Fitting a minibinder to a hexapeptide repeat protein

A surface that mixes aromatic rings with charged groups poses a chemical problem: a binder has to cover the rings without cutting the charges off from water and leaving them unpaired. The target here, a transferase family hexapeptide repeat protein from Promicromonosporaceae, presented such a site across its strands and loops.

Target sequence: MTRRNTSRVEFEEYGRTVVYRRHRNGGGLVSPNASVDATAFVASDAWIEDGARVGARTTVGAGSWVDVDADVGDGVVIGPNVHVGQRAEVGDEVHLGKGVRLGADVRVAARTRLPEDFVVAPGEVVHRTRWGVAA

Starting minibinder, 69 residues long: SEKLLKEIMEEFEKELRAEFEKLKKKNGGEGLTYIELFNIFRPLLRQYPDEFPAELFKVFDEVKEEFLQ

Predicted starting complex, target first:
């Protein structure tokens, strides 16, 4: 007997049906063409869009949005209400504080920590320095 | 450019409110869930210049409080 798929969630968008599936760890919304590691936690009101990747042991906090084709590495901590913009690349072990906004095509180097409400403009490259965060 | 940003934010707010009201009416006049509000916000945001994502998020954050259940 096959298990019925009760994790399927549908929305109407411009006359099209758009389908997501609830991620087992946390219940968050995952697009069919996204790649989310089973060990990742995705909060039930978070969104993972088409083509996005979320690596092992990563946490995606409440209300956060991992946008189309974004690449989020392993061991990342994404706080609540964060936007990871389209095609953004977030390196392993990065910490994104509550309310962080990463623009499209942003690259955040591994192990960088971005404070609450930090905004990274589209296309910027962000990394740690011994004095803090630089872009 | 400050004038342009203000006009973009005002137009975004206007469209966002219109879509929220439309869904609210369709759902019987009750408040909306965060998921429902965000589902409207995402495709709308994509129709706007990508130079001001933080400012448009701010508009969404403020307006959604009027519609949340």
């Amino acid at each position: 007997m096959t298990r019925r798929n009760t994790s399927r969630v549908e929305f109407e968008e411009y006359g099209r049906t758009v389908v997501y599936r609830r991620h087992r760890n946390g219940g968050g919304l995952v697009s069919p063409n996204a790649s989310v590691d089973a060990t990742a936690f995705v909060a039930s009101d978070a969104w993972i869009e088409d083509g996005a990747r979320v690596g092992a042991r990563t946490t995606v906090g409440a209300g956060s949005w991992v946008d189309v084709d974004a690449d989020v590495g392993d061991g990342v901590v994404i706080g609540p209400n964060v936007h990871v913009g389209q095609r953004a690349e977030v390196g392993d072990e990065v910490h994104l504080g509550k309310g962080v906004r990463l623009g499209a095509d942003v690259r955040v180097a591994a192990r960088t920590r971005l404070p609450e409400d930090f905004v990274v403009a589209p296309g910027e490259v962000v990394h740690r320095t011994r004095w803090g965060v630089a872009a | 450019s400050e004038k342009l940003l203000k006009e973009i934010m005002e137009e975004f707010e206007k469209e966002l409110r219109a879509e929220f009201e439309k869904l609210k009416k369709k759902n019987g006049g009750e408040g909306l869930t965060y998921i429902e509000l965000f589902n409207i916000f995402r495709p709308l945001l994509r129709q706007y210049p990508d130079e001001f994502p933080a400012e448009l998020f701010k508009v969404f954050d403020e307006v959604k409080e009027e519609f949340l259940q």

Nothing was measured in a lab; every structure and every effect was computed. Each mutant was made from the best design so far, called the template, and compared with it.

The first mutant carried R42V in the binder's helix 2, and its predicted affinity declined sharply. R42 had formed salt bridges with target E13 and E49, hydrogen-bonded to Y20 and lain against W47 and W65. The mutant could not be placed reliably on the target, probably because a short, uncharged valine could replace none of the polar bonds.

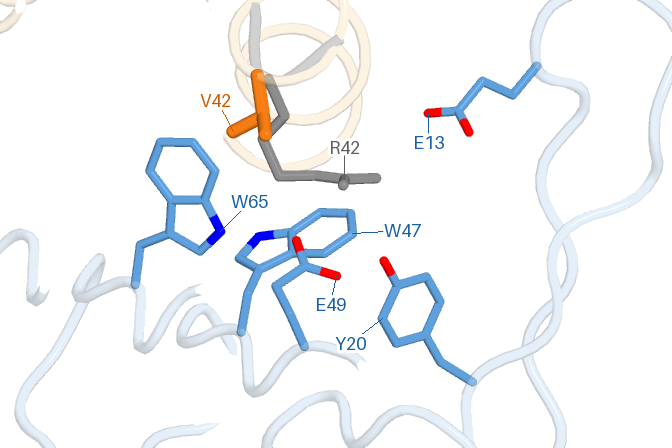
R42V overlaid on the template's pose, with the old side chain gray, the new one orange, and target E13, Y20, W47, E49 and W65 blue. The close-ups each come from a single predicted structure, whose polar contacts are dashed; the text follows the consensus of the predictions, so the two can differ.

With I35M in helix 2 and F57Q in helix 3, predicted binding went down. I35 had rested on target F11, D45 and W47, and F57 on target W65, H83 and R101. No dependable bound arrangement emerged. Either the more flexible methionine or the loss of the aromatic ring could have loosened the fit.

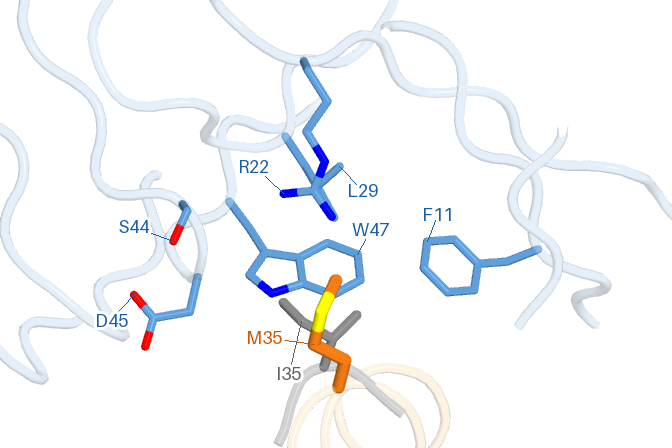
I35M beside target F11, D45 and W47.

Calculations indicated that R46K with F57L disfavored complex formation. Binder R46 had paired with target D67. Lysine kept the charge and leucine kept position 57 nonpolar, yet the binder's placement became uncertain, suggesting that shape mattered at one or both positions.

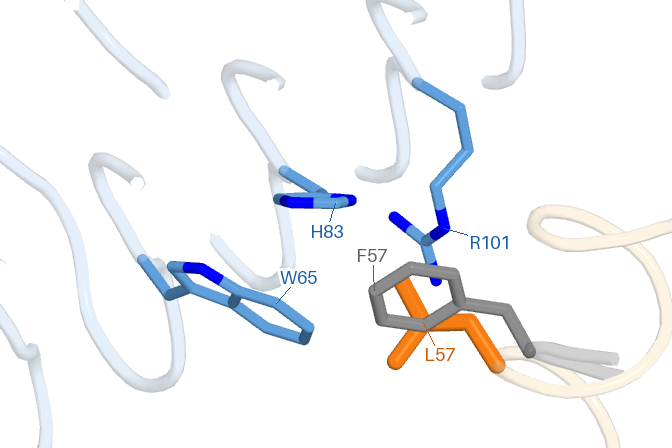
F57L beside target W65, H83 and R101.

For the K3E mutant, predicted affinity held steady. Neither side chain at this helix 1 position made lasting contact with the target, which likely explained why even a charge reversal mattered so little. The starting design remained the template.

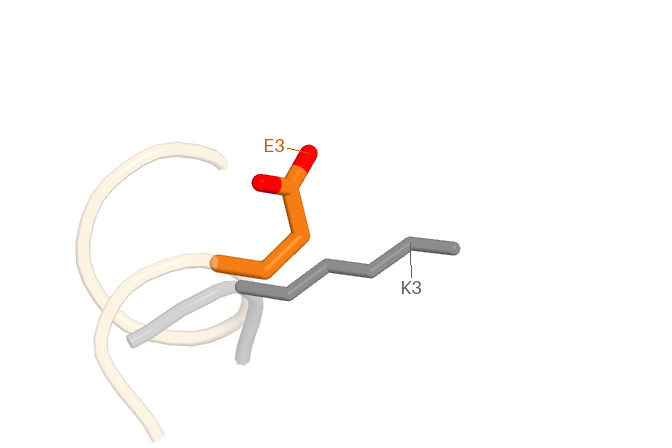
K3E, with no target residue near enough to draw.

When F12L and P43Y were made together, modelled binding went up, and both entered the template. Position 12, in helix 1, stayed out of the interface, while tyrosine at 43 touched target E13 and Y14, as proline had. A broader ring or a more regular helix 2 might have helped, but neither mutation was tested alone.

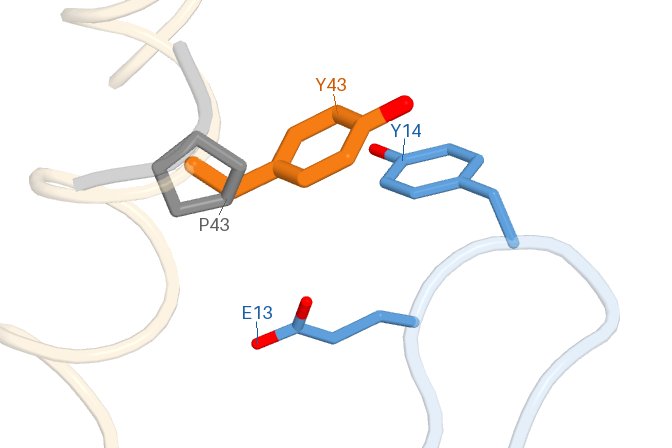
P43Y beside target E13 and Y14.

The combination of I35A, F38M and R42W was calculated to strongly disfavor the complex. In the template, I35 had touched target F11, L29, D45 and W47, and F38 had shared target W47 and W65 with R42. The mutant found no convincing position. Alanine offered less surface and tryptophan could not pair with the target's glutamates, though the separate effects were unresolved.

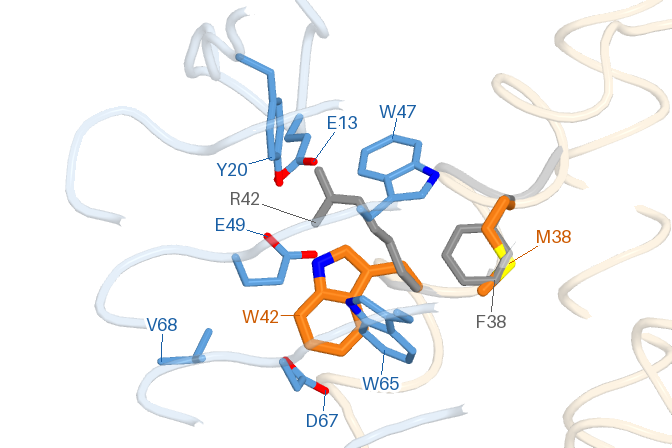
R42W and F38M overlaid on the template's pose, near target E13, W47, E49 and W65.

For F38M alone, predicted affinity improved, and the mutation was kept. Methionine lay on target W47 and W65 just as phenylalanine had, so its flexible chain perhaps followed the rings more closely. A mutation from an unfavorable combination could therefore still be useful by itself.

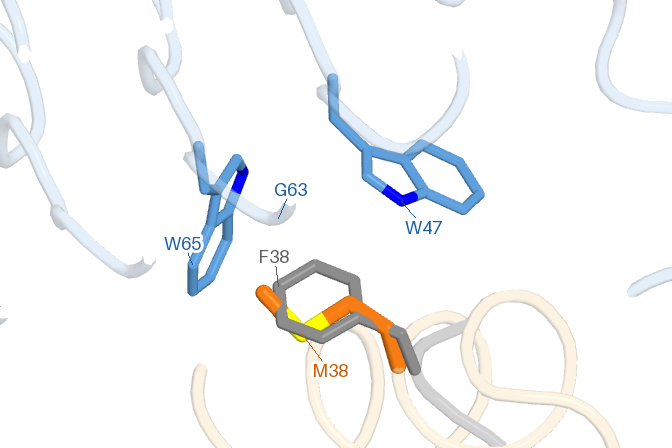
F38M beside target W47, G63 and W65.

With I35R, R42M and L45V, all in helix 2, computed binding went far down, leaving no trustworthy model of the complex. A charge had been put where isoleucine met target F11 and L29, the partner of target E13 and E49 had been removed, and a side chain on target W65 had been shortened. The charge changes seemed the likelier causes.

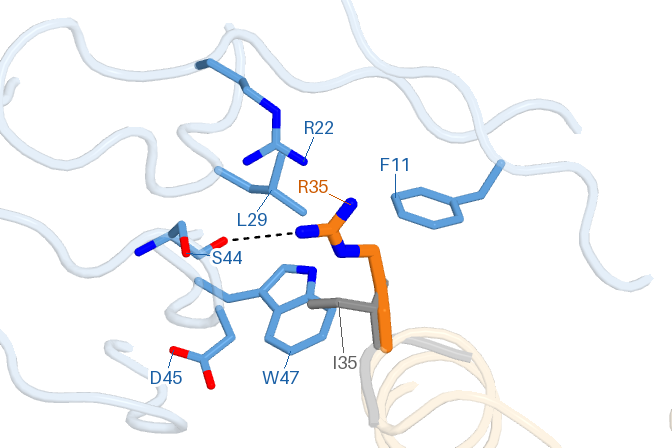
I35R beside target F11, L29, D45 and W47.

Calculations showed that L45V by itself favored complex formation, so it joined the template. Valine still reached target W65. The smaller side chain may have sat more comfortably there, although the unchanged contact did not explain the gain.

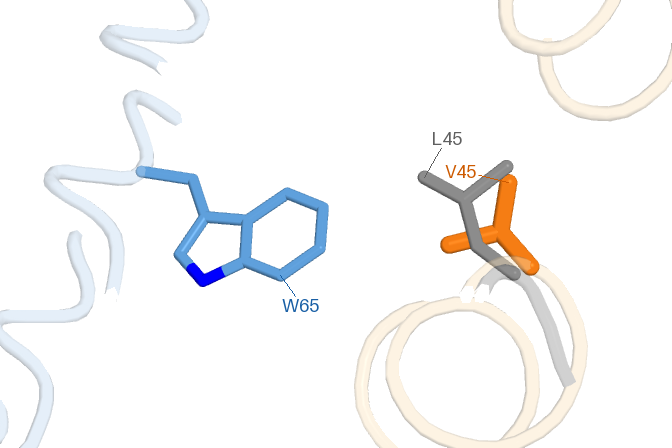
L45V beside target W65.

For the mutant with Y43E and V45A, predicted affinity declined. Position 43 gave up its contact with target Y14 and brought a negative charge close to target E13. Alanine no longer reached target W65, and binder R46 slipped off that ring too. Repulsion and lost packing were both plausible costs.

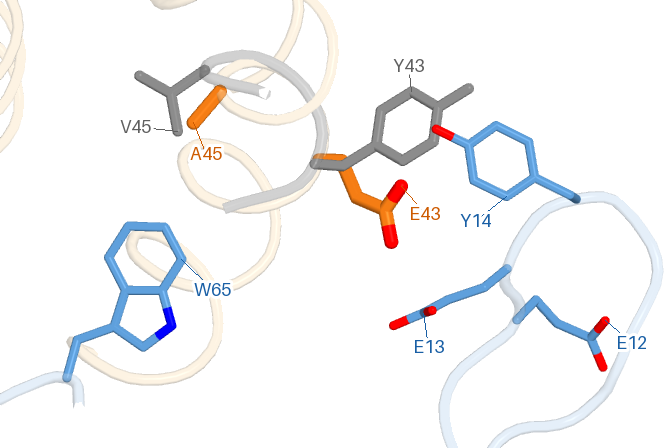
Y43E and V45A beside target E13, Y14 and W65.

Once R46K was paired with F57S, modelled binding dropped steeply. Lysine preserved the salt bridge to target D67 but not arginine's contact with W65. Serine hydrogen-bonded to target R101 but lost the phenylalanine's hold on W65 and H83. The polar bonds apparently could not make up for uncovering those rings.

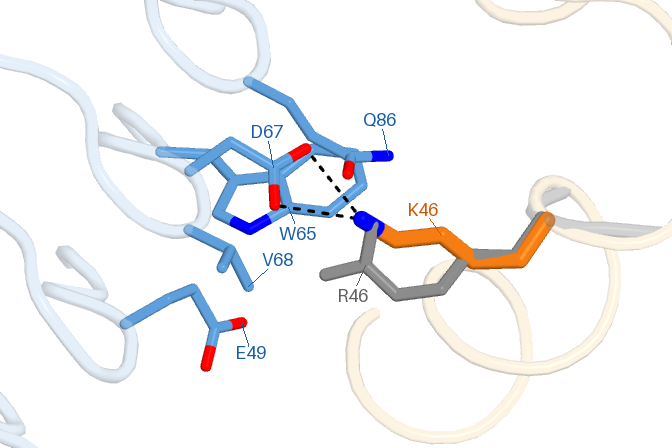
R46K beside target E49, W65 and D67.

Together, Y34N, L37V and Q47K were computed to favor the complex, and all were carried forward. Y34 had hydrogen-bonded to the backbone of target G63, whereas N34 bonded to target D45. Positions 37 and 47 had no persistent contact before or after. Elsewhere, binder F41 met target W65, binder P49 made a backbone hydrogen bond to target Q86, and binder E51 touched target P122. Binder V45 and R46 left target W65, and R46 also released target D67. The gain may thus have reflected a wider resettling of the interface.

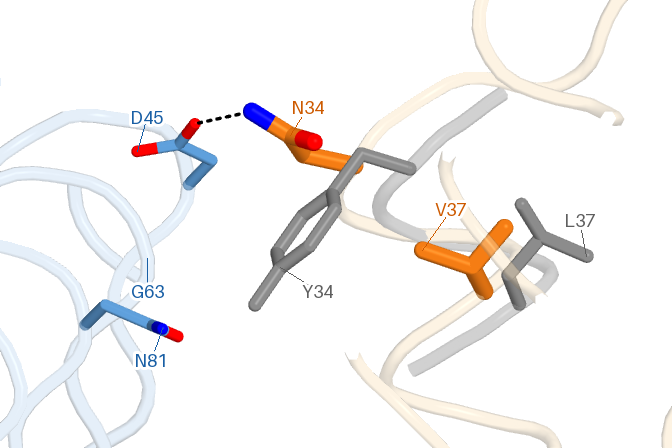
Y34N and L37V, with target D45, G63 and N81.

For N39A combined with Y43P, predicted affinity improved, making this mutant the template. Alanine kept asparagine's contacts with target F11 and W47, perhaps sparing a polar amide from burial against the rings. The restored proline touched target E13 as well as Y14. Binder R42 regained its salt bridge to E13, and binder V45 and R46 returned to target W65, while contacts with target L29, Q86 and R87 lapsed. Neither mutation could be credited separately.

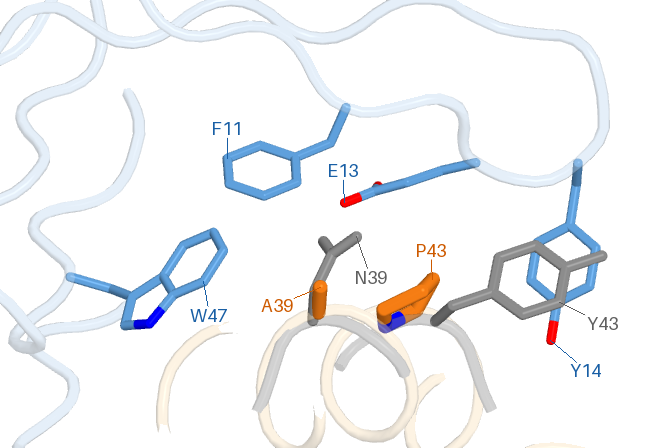
N39A and Y43P beside target F11, E13, Y14 and W47.

With D61W in helix 3, predicted binding fell a long way. Aspartate had hydrogen-bonded to target N81 and formed a salt bridge with target R101, whereas tryptophan merely leaned on N81. Binder K64 also lost its bond to N81, and binder P53 left target P122. Added bulk seemed a poor substitute for a matched charge.

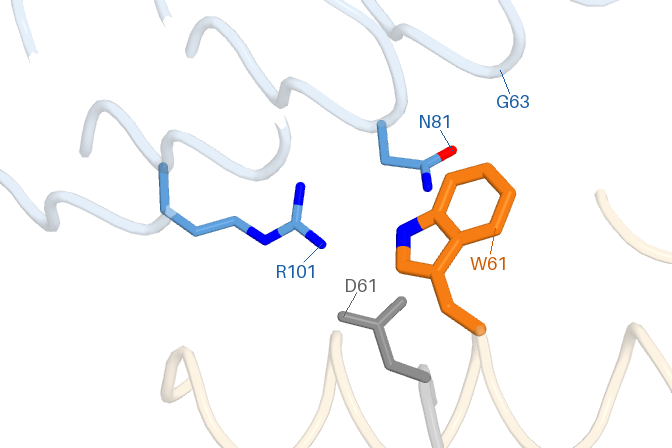
D61W beside target G63, N81 and R101.

Calculations indicated that V45L with P53D was neutral toward complex formation, so the template stood. Leucine touched target W65 as valine had, and position 53 in helix 3 switched from target P122 to H83. Binder D50 gained a salt bridge to target R87 and contact with A104, possibly offset by losses at target V119 and N81.

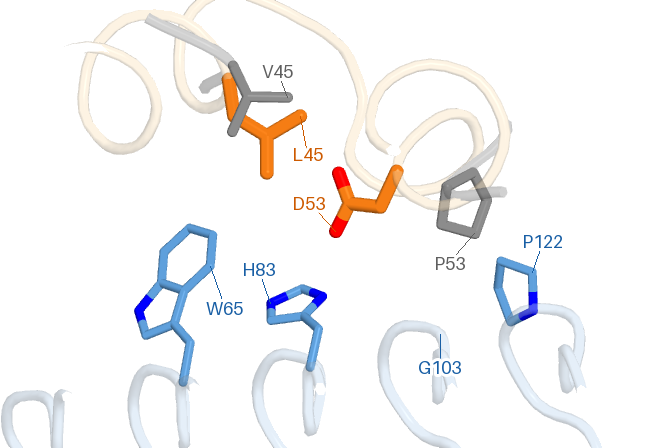
P53D and V45L beside target W65, H83 and P122.

For N34S with P43R, predicted affinity was essentially unchanged, and neither was kept. Serine maintained the hydrogen bond to target D45. Arginine lay against target E13 and Y14 and added a backbone hydrogen bond to Y14. New salt bridges elsewhere, to target E49 and R87, came with lost packing at target W65, V119 and P122, which suggested an even trade.

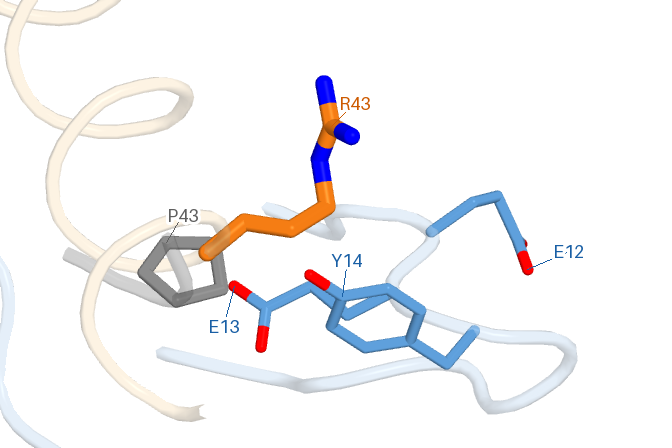
P43R beside target E12, E13 and Y14.

By calculation, I35E, R42L and R46E together heavily disfavored the complex, and no reliable binding geometry remained. The glutamates replaced residues that had touched target D45 and D67, while leucine offered no charge to target E13 and E49. This acidic region probably repelled the altered helix.

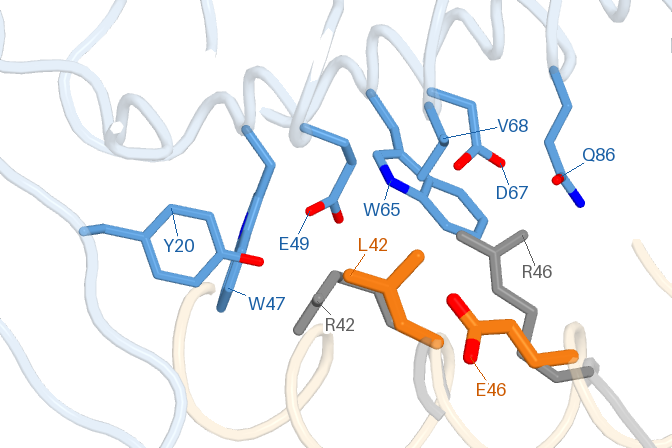
R42L and R46E overlaid on the template's pose, near target W47, E49, W65 and D67.

When R42E accompanied the loop mutation D50E, modelled binding went down sharply. E42 still lay on target W47 and W65 but now faced the like charges of E13 and E49. D50 had only grazed target A104 and P122; E50 paired with target R87 but also approached target D105. Covering the tryptophans appeared insufficient when nearby charges clashed.

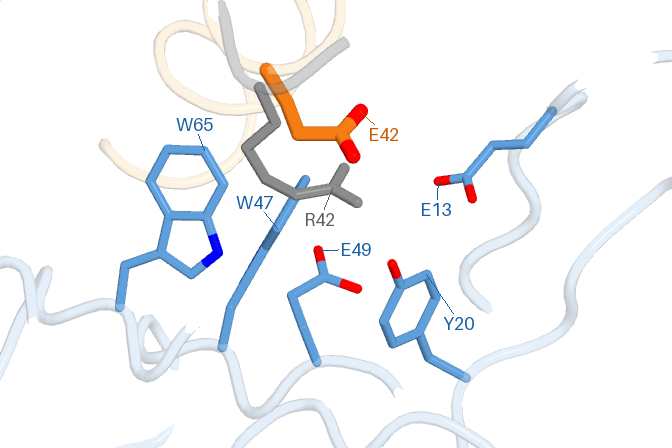
R42E beside target E13, Y20, W47, E49 and W65.

For the mutant with R42N and D61S, predicted affinity declined greatly, and its position on the target was unresolved. Both new side chains were polar but shorter and uncharged, so presumably they could not replace the salt bridges to target E13, E49 and R101.

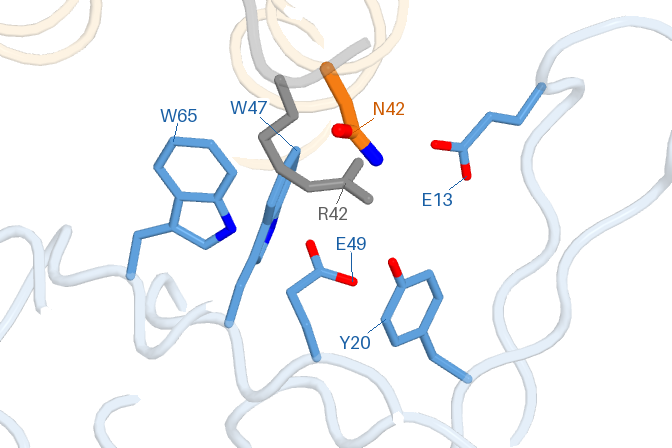
R42N beside target E13, Y20, W47, E49 and W65.

The best design overall was the template established by N39A and Y43P. It differed from the start by F12L, Y34N, L37V, F38M, N39A, L45V and Q47K, and was predicted to bind far better, with a confidently modelled interface.

Final sequence: SEKLLKEIMEELEKELRAEFEKLKKKNGGEGLTNIEVMAIFRPLVRKYPDEFPAELFKVFDEVKEEFLQ

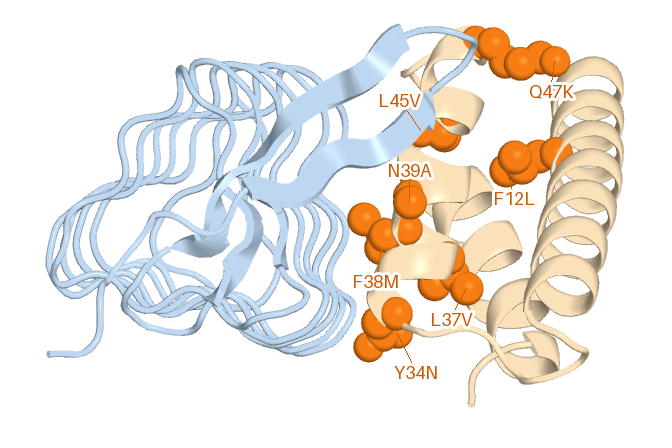
The final complex, with the target pale blue, the binder pale orange and the side chains that differ from the start as orange spheres.

The predictions favored a helix 2 that covered target F11, W47 and W65 with nonpolar side chains: binder I35, M38, A39, F41 and V45. Only F38M and L45V were shown to help individually. Arginine was preferred at binder position 42, where it could both lie on the tryptophans and pair with target E13 and E49; every mutant lacking it fared far worse. Binder R46 similarly joined target W65 to D67. A small hydrogen-bonding residue suited position 34, while position 43 accommodated proline, tyrosine or arginine in the combinations tried.

On helix 3, the predictions favored an aromatic F57 against target W65, H83 and R101, and an acidic D61 beside target N81 and R101. They argued against bulk in place of that acid, against combinations that uncovered target W65, and against acidic side chains facing the target's own. The preferred binder covered the rings snugly and met the neighboring charges with opposite ones.